Designing a nanobody against a bacterial VRR-NUC domain-containing protein

The target is a bacterial VRR-NUC domain-containing protein, possibly just one domain of it. The site centers on a helix near its N terminus, where charged residues sit beside a tryptophan. All structures and binding changes described here come from computation, and none has been measured.

Target sequence: MKESEIQAQIRDYLRWTGWFVVKIHQSLGSYRGIADLYALRDGQHVWIEVKRPDGRQSEYQKRFQRDIEKHGGTYILARSVADVEHLAGEKQLQLDRR

Starting nanobody (VHH, 122 residues): EVQLQASGGGFVQPGGSLRLSCAASGATISEYDSGWFRQAPGKEREFVSAISNRVNAFHYYADSVKGRFTISRDNSKNTVYLQMNSLRAEDTATYYCAWLEYDDDDTFYFYWGQGTQVTVSS

In silico complex, binder last:
């Protein structure tokens, strides 16, 4: 399965479970090694790096993870939806389009 | 106008089974991600299950129902189903079907149907 398909499944799961999810597009000027996704729910935030089962973090990605965790942040290296299923938790969803 | 109608709830003993249905009108359900949520009295509404309309229909489940509940859809009937097996008292709730729509700026919205009551009791 392509990494992009794994990422899409993770984004969908997080959205269904109440997370505000931002896909990080890397370009010139982006922080080196920044994760693929940022998710926020009720003041809880998580950075998510998506990899195929056989994929490895780059050295820049490992540094980003260490910096996030050093400052008290949450970072997940996810290879499937299973790696983020624990983020579901009980949640009130109040979304409306008028 | 898009409308969702959930049905199939009822009273059942622990260990029993029910199948919920969510019929849509005014929209084609295969063009949207669809899902089920539930709300017990005094609790917040929680995610139960969803089915994706993306490349492959991926099935999502909350940990509390995984292995017991199965989501499916029948595009010819414009209907999503939730098969609930091995029901427990803690599954007692009003069950709502919903779907997910994106707008142009990556904001997403849930649309909700009317709920159907599931009561699991001796």
């Amino acid at each position: 399965m392509k990494e992009s398909e794994i990422q899409a499944q993770i984004r969908d799961y997080l959205r269904w479970t109440g997370w505000f999810v931002v896909k990080i597009h890397q370009s010139l000027g982006s922080y080196r090694g920044i994760a693929d996704l940022y998710a926020l729910r009720d003041g809880q935030h998580v950075w998510i790096e998506v990899k195929r089962p056989d994929g490895r973090q780059s050295e820049y990605q490992k540094r980003f993870q260490r910096d996030i965790e050093k400052h008290g942040g949450t970072y997940i290296l996810a290879r499937s939806v299973a790696d983020v299923e624990h983020l579901a938790g009980e949640k009130q969803l109040q979304l409306d389009r008028r | 106008e898009v409308q969702l109608q959930a049905s199939g709830g009822g009273f059942v003993q622990p260990g029993g089974s029910l199948r919920l249905s969510c019929a849509a009108s005014g929209a084609t359900i295969s063009e949207y991600d669809s899902g089920w949520f539930r709300q017990a009295p005094g609790k917040e509404r929680e995610f139960v299950s969803a089915i994706s309309n993306r490349v492959n229909a991926f099935h999502y489940y909350a940990d509390s129902v995984k292995g017991r509940f199965t989501i499916s859809r029948d595009n010819s009937k414009n209907t999503v189903y939730l098969q609930m097996n091995s029901l427990r008292a803690e599954d007692t709730a009003t069950y709502y079907c919903a779907w997910l729509e994106y707008d142009d700026d990556d904001t997403f919205y849930f649309y909700w149907g009317q709920g159907t009551q599931v009561t699991v009791s001796s």

Numbering runs sequentially along each chain rather than by an antibody scheme. Initially, target Trp16 is surrounded by the binder's Asp33, Phe37, Phe47, Ala50, Leu100 and Phe110, while binder Arg54, Tyr60 and Tyr102 make polar contacts with target Asp12. Each step modifies the parent sequence, meaning the best design so far.

Step 1 is W99F, and predicted binding is unchanged. Neither tryptophan nor phenylalanine at this CDR3 position keeps a lasting contact with the target, so shrinking the ring probably matters little to the interface. The parent sequence keeps Trp99.

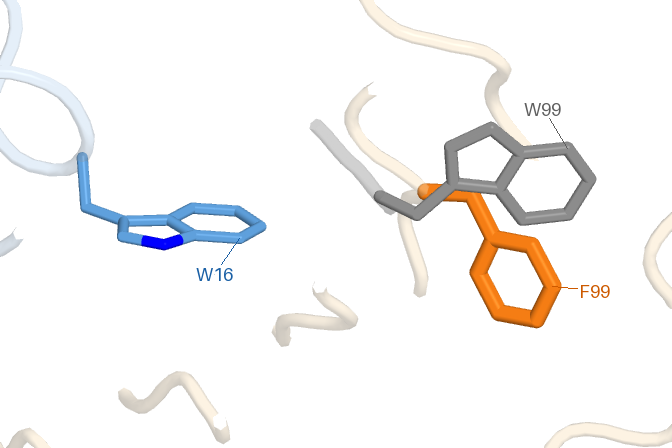
W99F near target Trp16, with the old side chain in gray, the new one in orange and the target in blue. These views use one predicted model apiece and draw its polar contacts as dashes; only those that persist from model to model count as bonds in the text.

Step 2, R54A, leaves predicted affinity about the same. In CDR2, Arg54 forms a salt bridge with target Asp12 but also lies near the positive target Arg11. Alanine gives up both, and binder Tyr60 loses its hydrogen bond to Asp12. Relief of the repulsion may offset the lost attractions. The replacement is not kept.

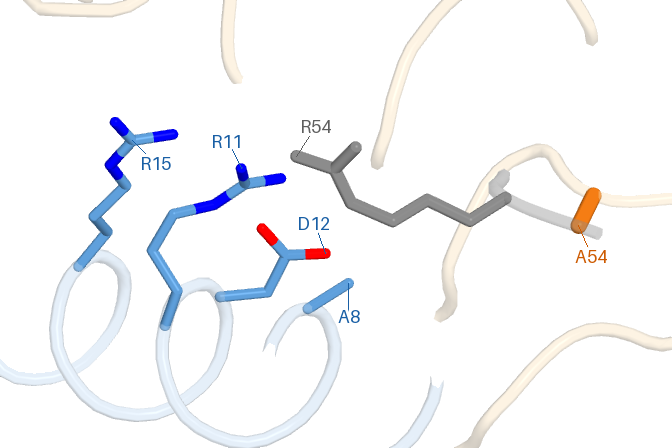
R54A with target Ala8, Arg11, Asp12 and Arg15.

Step 3, G35P/R54L, is predicted to diminish binding and is dropped. The variant cannot be placed reliably on the target, so its contacts are unknown. Leucine cannot make the Arg54 salt bridge, but neither can the tolerated alanine. Suspicion therefore falls on CDR1 position 35, where glycine grazes target Trp16 and proline could distort the backbone, although the pair does not isolate it.

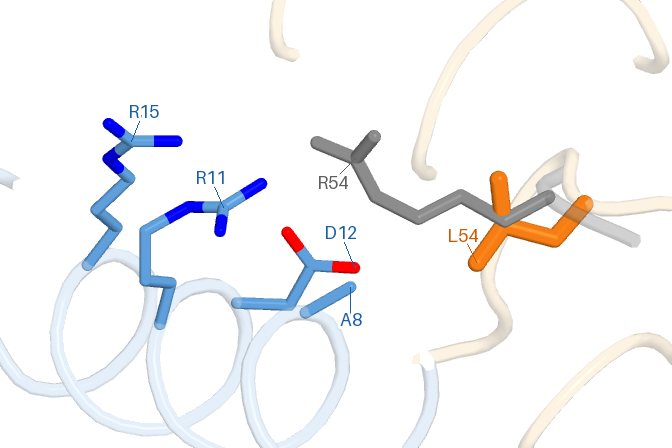
R54L, with the variant laid onto the parent's pose, beside target Ala8, Arg11, Asp12 and Arg15.

In step 4, A98Y/Y102W, the modelled interaction gets weaker. In the parent's CDR3, Ala98 lightly brushes target Trp16, while Tyr102 hydrogen-bonds to target Asp12 and Arg15 and rests against the latter. No dependable pose emerges for the variant. Tyrosine might crowd Trp16, or tryptophan might fail to replace the Tyr102 hydroxyl. Neither replacement goes forward.

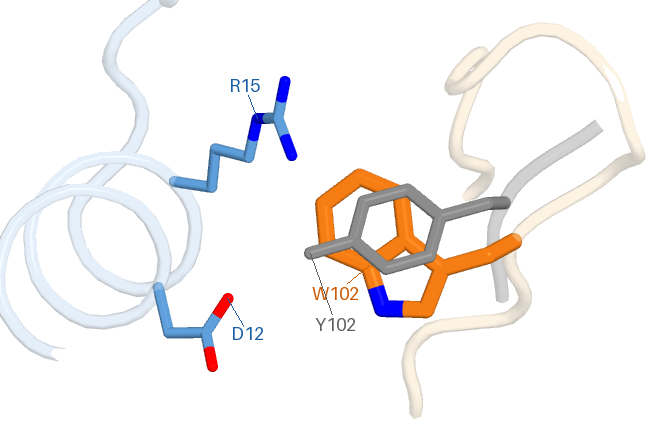
Y102W with target Asp12 and Arg15.

Step 5, S34I/R54Y, is computed to be neutral. Isoleucine in CDR1 has the same marginal contact with target Trp16 as serine. Tyr54 only skims target Asp12, giving up both the salt bridge and the repulsion from target Arg11. The charge at 54 again seems dispensable, and the parent sequence stands.

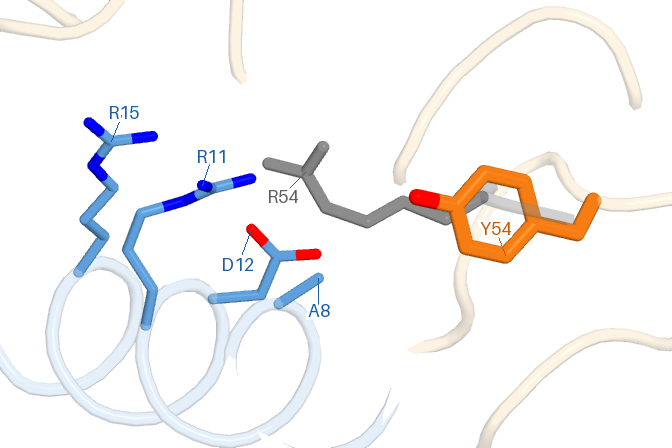
R54Y with target Ala8, Arg11, Asp12 and Arg15.

Step 6, L100M, is predicted to boost binding. Both side chains lie against target Trp16 from CDR3. Elsewhere, binder Asp33 stops touching Trp16 and binder Tyr60 loses its hydrogen bond to target Asp12, so the contacts do not explain the gain. Flexible, unbranched methionine may simply fit the indole ring better. Met100 joins the parent sequence.

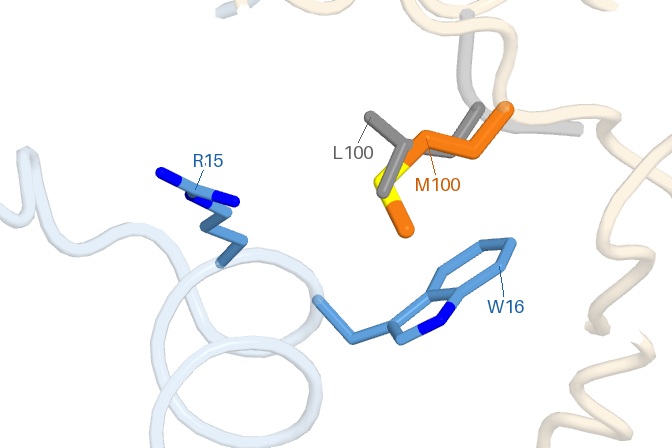
L100M with target Arg15 and Trp16.

With Y102R in step 7, predicted affinity holds steady. Tyr102 now hydrogen-bonds to target Asp12 and leans on target Arg15. Arginine exchanges these for a salt bridge to Asp12, and binder Asp33 regains contact with target Trp16. This looks like an even trade, as a salt bridge need not outperform what it replaces. Tyr102 stays.

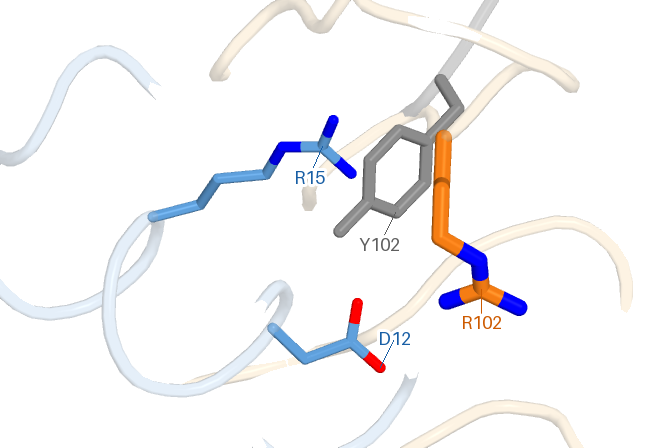
Y102R with target Asp12 and Arg15.

Step 8 is F108H, with predicted binding unchanged. Histidine sits against target Arg15 just as phenylalanine does, suggesting that either flat ring at this CDR3 position can cover the arginine. The parent sequence keeps Phe108.

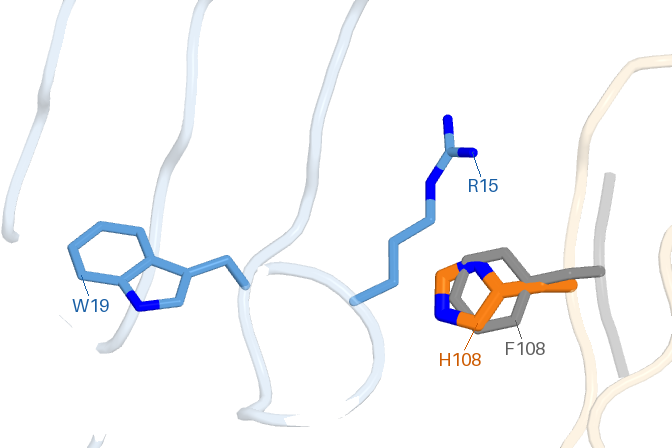
F108H with target Arg15 and Trp19.

Step 9, F58T, leaves the modelled interaction about as strong. Phe58 in CDR2 touches target Gln9 and Val81. The shorter threonine loses Val81 but stays against Gln9 and hydrogen-bonds to it, plausibly making up for the lost hydrophobic contact. It is not adopted.

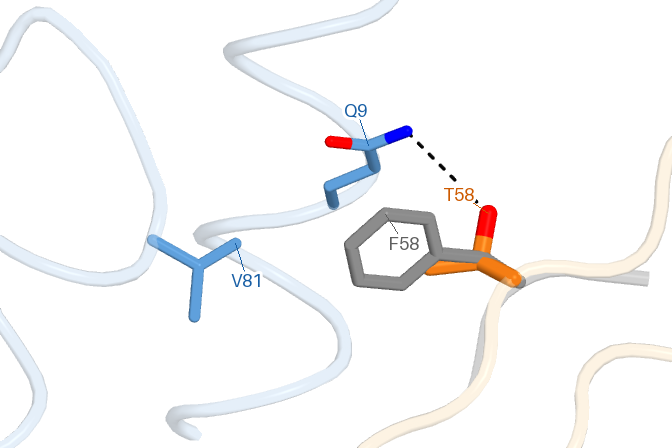
F58T with target Gln9 and Val81.

In step 10, A50V, predicted affinity decreases sharply. Ala50 in CDR2 lies directly against target Trp16, and the valine variant has no trustworthy placement. The likely reason is that a branched side chain takes space the tryptophan needs, so extra hydrophobic bulk becomes an obstacle. Ala50 is retained.

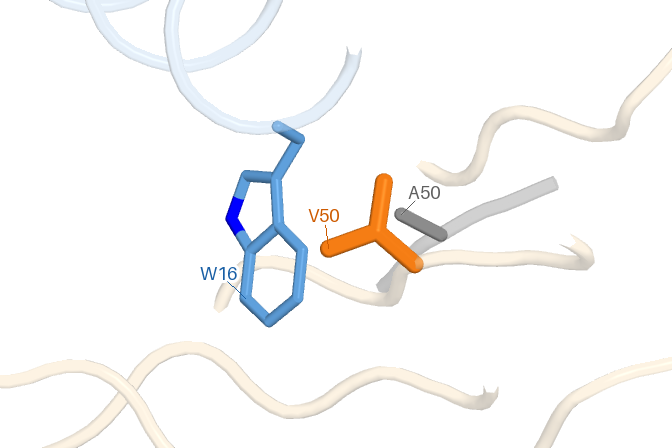
A50V with target Trp16.

Step 11, G35D/F108L, is computed to be strongly unfavorable and is discarded. Without a reliable pose, only the parent's contacts offer clues. Aspartate would put bulk and charge where Gly35 borders target Trp16, while leucine would remove the ring covering target Arg15. Both variants that replace Gly35 fare poorly, but each carries a second replacement.

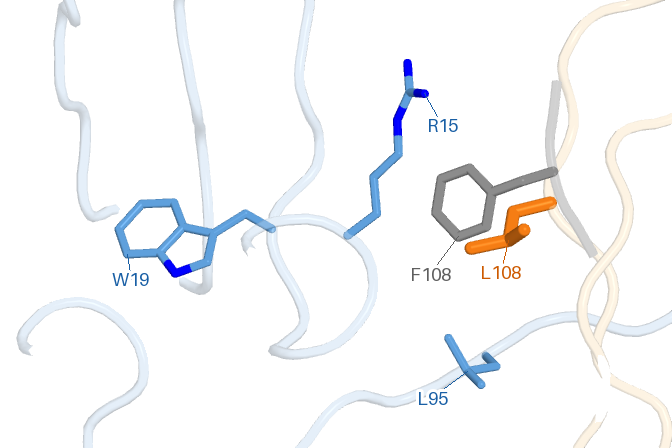
F108L, with the variant laid onto the parent's pose, beside target Arg15, Trp19 and Leu95.

Step 12 is D106N/F108Y, and predicted binding is improved. Asp106 in CDR3 forms a salt bridge with target Arg15, whereas Asn106 settles against target Val22 and Lys23 on the neighboring strand and hydrogen-bonds to the Lys23 backbone. Tyr108 keeps a ring on Arg15. Binder Asp105 now touches target Arg11, forms a salt bridge with it and uses its backbone to hydrogen-bond to Arg15, while binder Tyr102 stops resting on Arg15. Removing one charge may let the loop rearrange and engage more of the target, but neither replacement can be credited alone. Both enter the parent sequence.

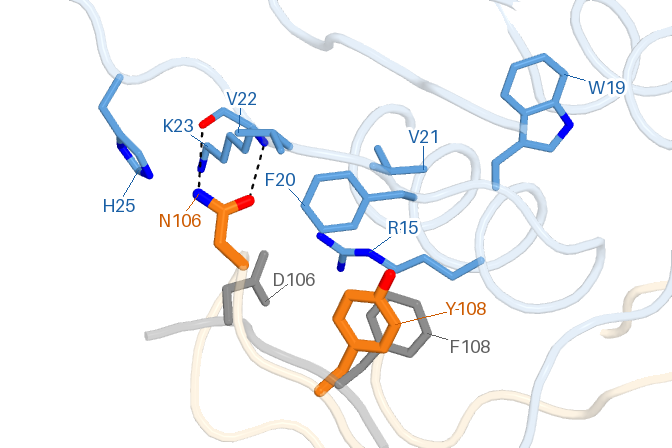
D106N/F108Y, with the old binder laid onto the new pose, beside target Arg15, Trp19 through Lys23, and His25.

Step 13, F58Y, makes no appreciable difference to predicted binding. Tyrosine keeps the contact with target Gln9 but loses target Val81. Binder Val55 also leaves Gln9, while binder Glu46 meets target Gln92. Together with the threonine result, this suggests a permissive position. Phe58 remains.

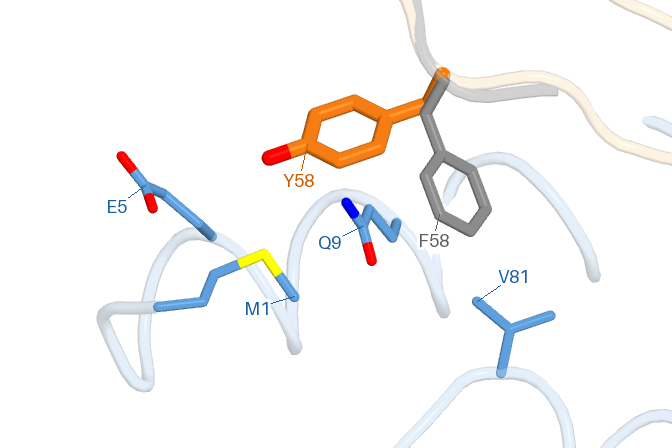
F58Y with target Met1, Glu5, Gln9 and Val81.

With N106D/F110Y in step 14, predicted binding is reduced. Asp106 abandons the target strand for its earlier salt bridge with target Arg15, and binder Asp105 loses target Arg11. Phe110 in CDR3 touches target Trp16 and Leu95, whereas tyrosine keeps Trp16 and hydrogen-bonds to the Arg15 backbone. Other gains, including a hydrogen bond from binder Tyr108 to the backbone of target Trp19, apparently do not compensate. Undoing the loop arrangement is a plausible cause, though F110Y may contribute. The pair is dropped.

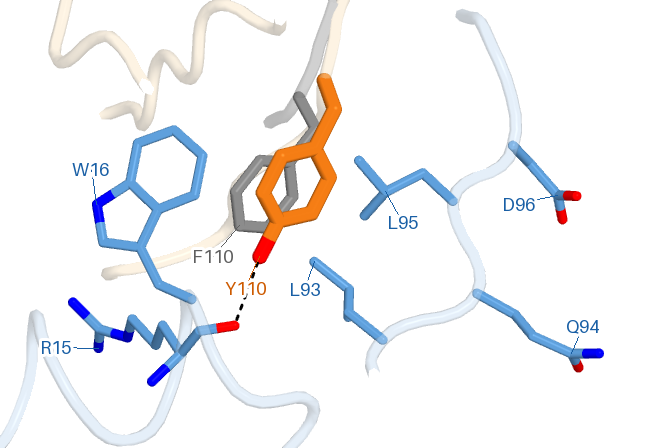
F110Y with target Arg15, Trp16 and Leu93 through Asp96.

In step 15, Y108D, the modelled interaction gets much weaker. Aspartate still touches target Arg15 and even adds a salt bridge to it, but binder Asp105 loses its contact and salt bridge with target Arg11. Another acid in this already acidic loop may disturb its arrangement, and aspartate lacks the broad face of a ring. Tyr108 stays.

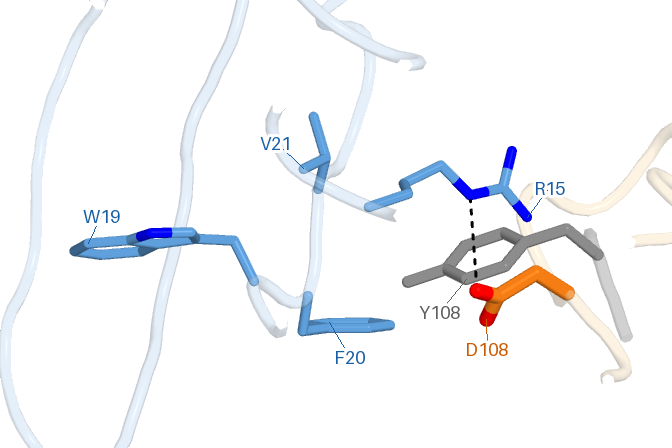
Y108D with target Arg15, Trp19, Phe20 and Val21.

Step 16 is D33V, and predicted affinity increases. Asp33 in CDR1 holds a negative charge near target Asp12, whereas valine removes that repulsion and nestles against target Trp16. Binder Ala98 also closes on Trp16, binder Met100 reaches Asp12, and binder Tyr102 hydrogen-bonds to target Arg15, although binder Val55 loses target Gln9. Charge relief and a more hydrophobic pocket probably both help. Val33 is carried forward.

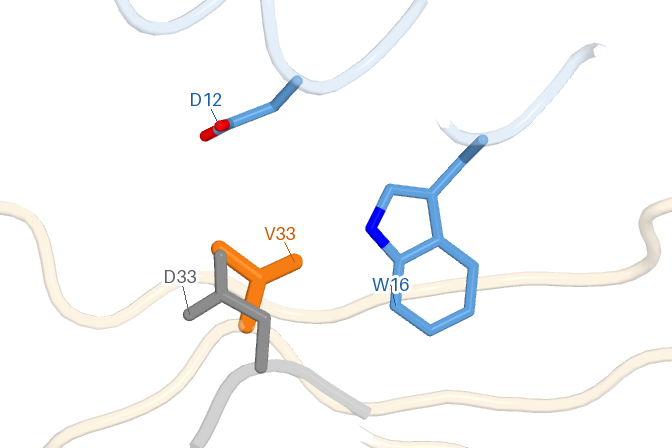
D33V with target Asp12 and Trp16.

The best design overall carries D33V/L100M/D106N/F108Y. Its predicted binding is greatly improved over the start, and confidence in its modelled interface is moderate.

Final sequence: EVQLQASGGGFVQPGGSLRLSCAASGATISEYVSGWFRQAPGKEREFVSAISNRVNAFHYYADSVKGRFTISRDNSKNTVYLQMNSLRAEDTATYYCAWMEYDDDNTYYFYWGQGTQVTVSS

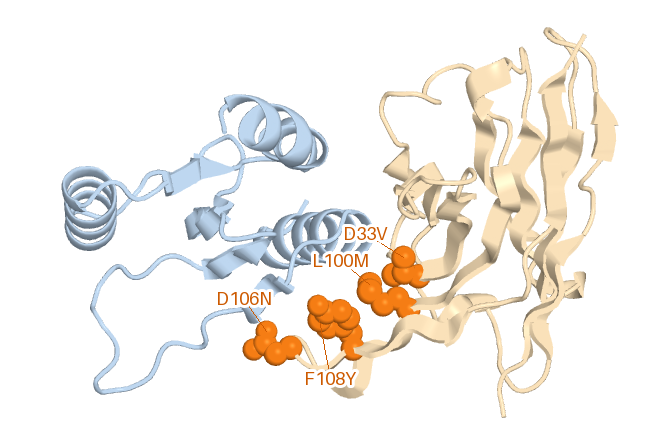
The whole final complex, with the target in pale blue, the binder in pale orange and side chains that differ from the start as orange spheres.

The predictions favor a snug, nonpolar pocket for target Trp16, built from binder Val33, Phe37, Phe47, Met100 and Phe110, with small residues at 35, 50 and 98. Beside it, binder Tyr60 and Tyr102 hydrogen-bond to target Asp12, and an aromatic ring at binder position 108 covers target Arg15. In the favored CDR3, neutral Asn106 reaches the backbone of target Lys23, while Asp105 pairs with target Arg11 and Lys23. Binder positions 34, 54, 58 and 99 tolerate change, and 102 also accepts arginine. The predictions argue against extra bulk at 50 and acids at 33 or 108, and, less certainly because the replacements come in pairs, against an acid at 106, replacing Gly35 or enlarging Ala98.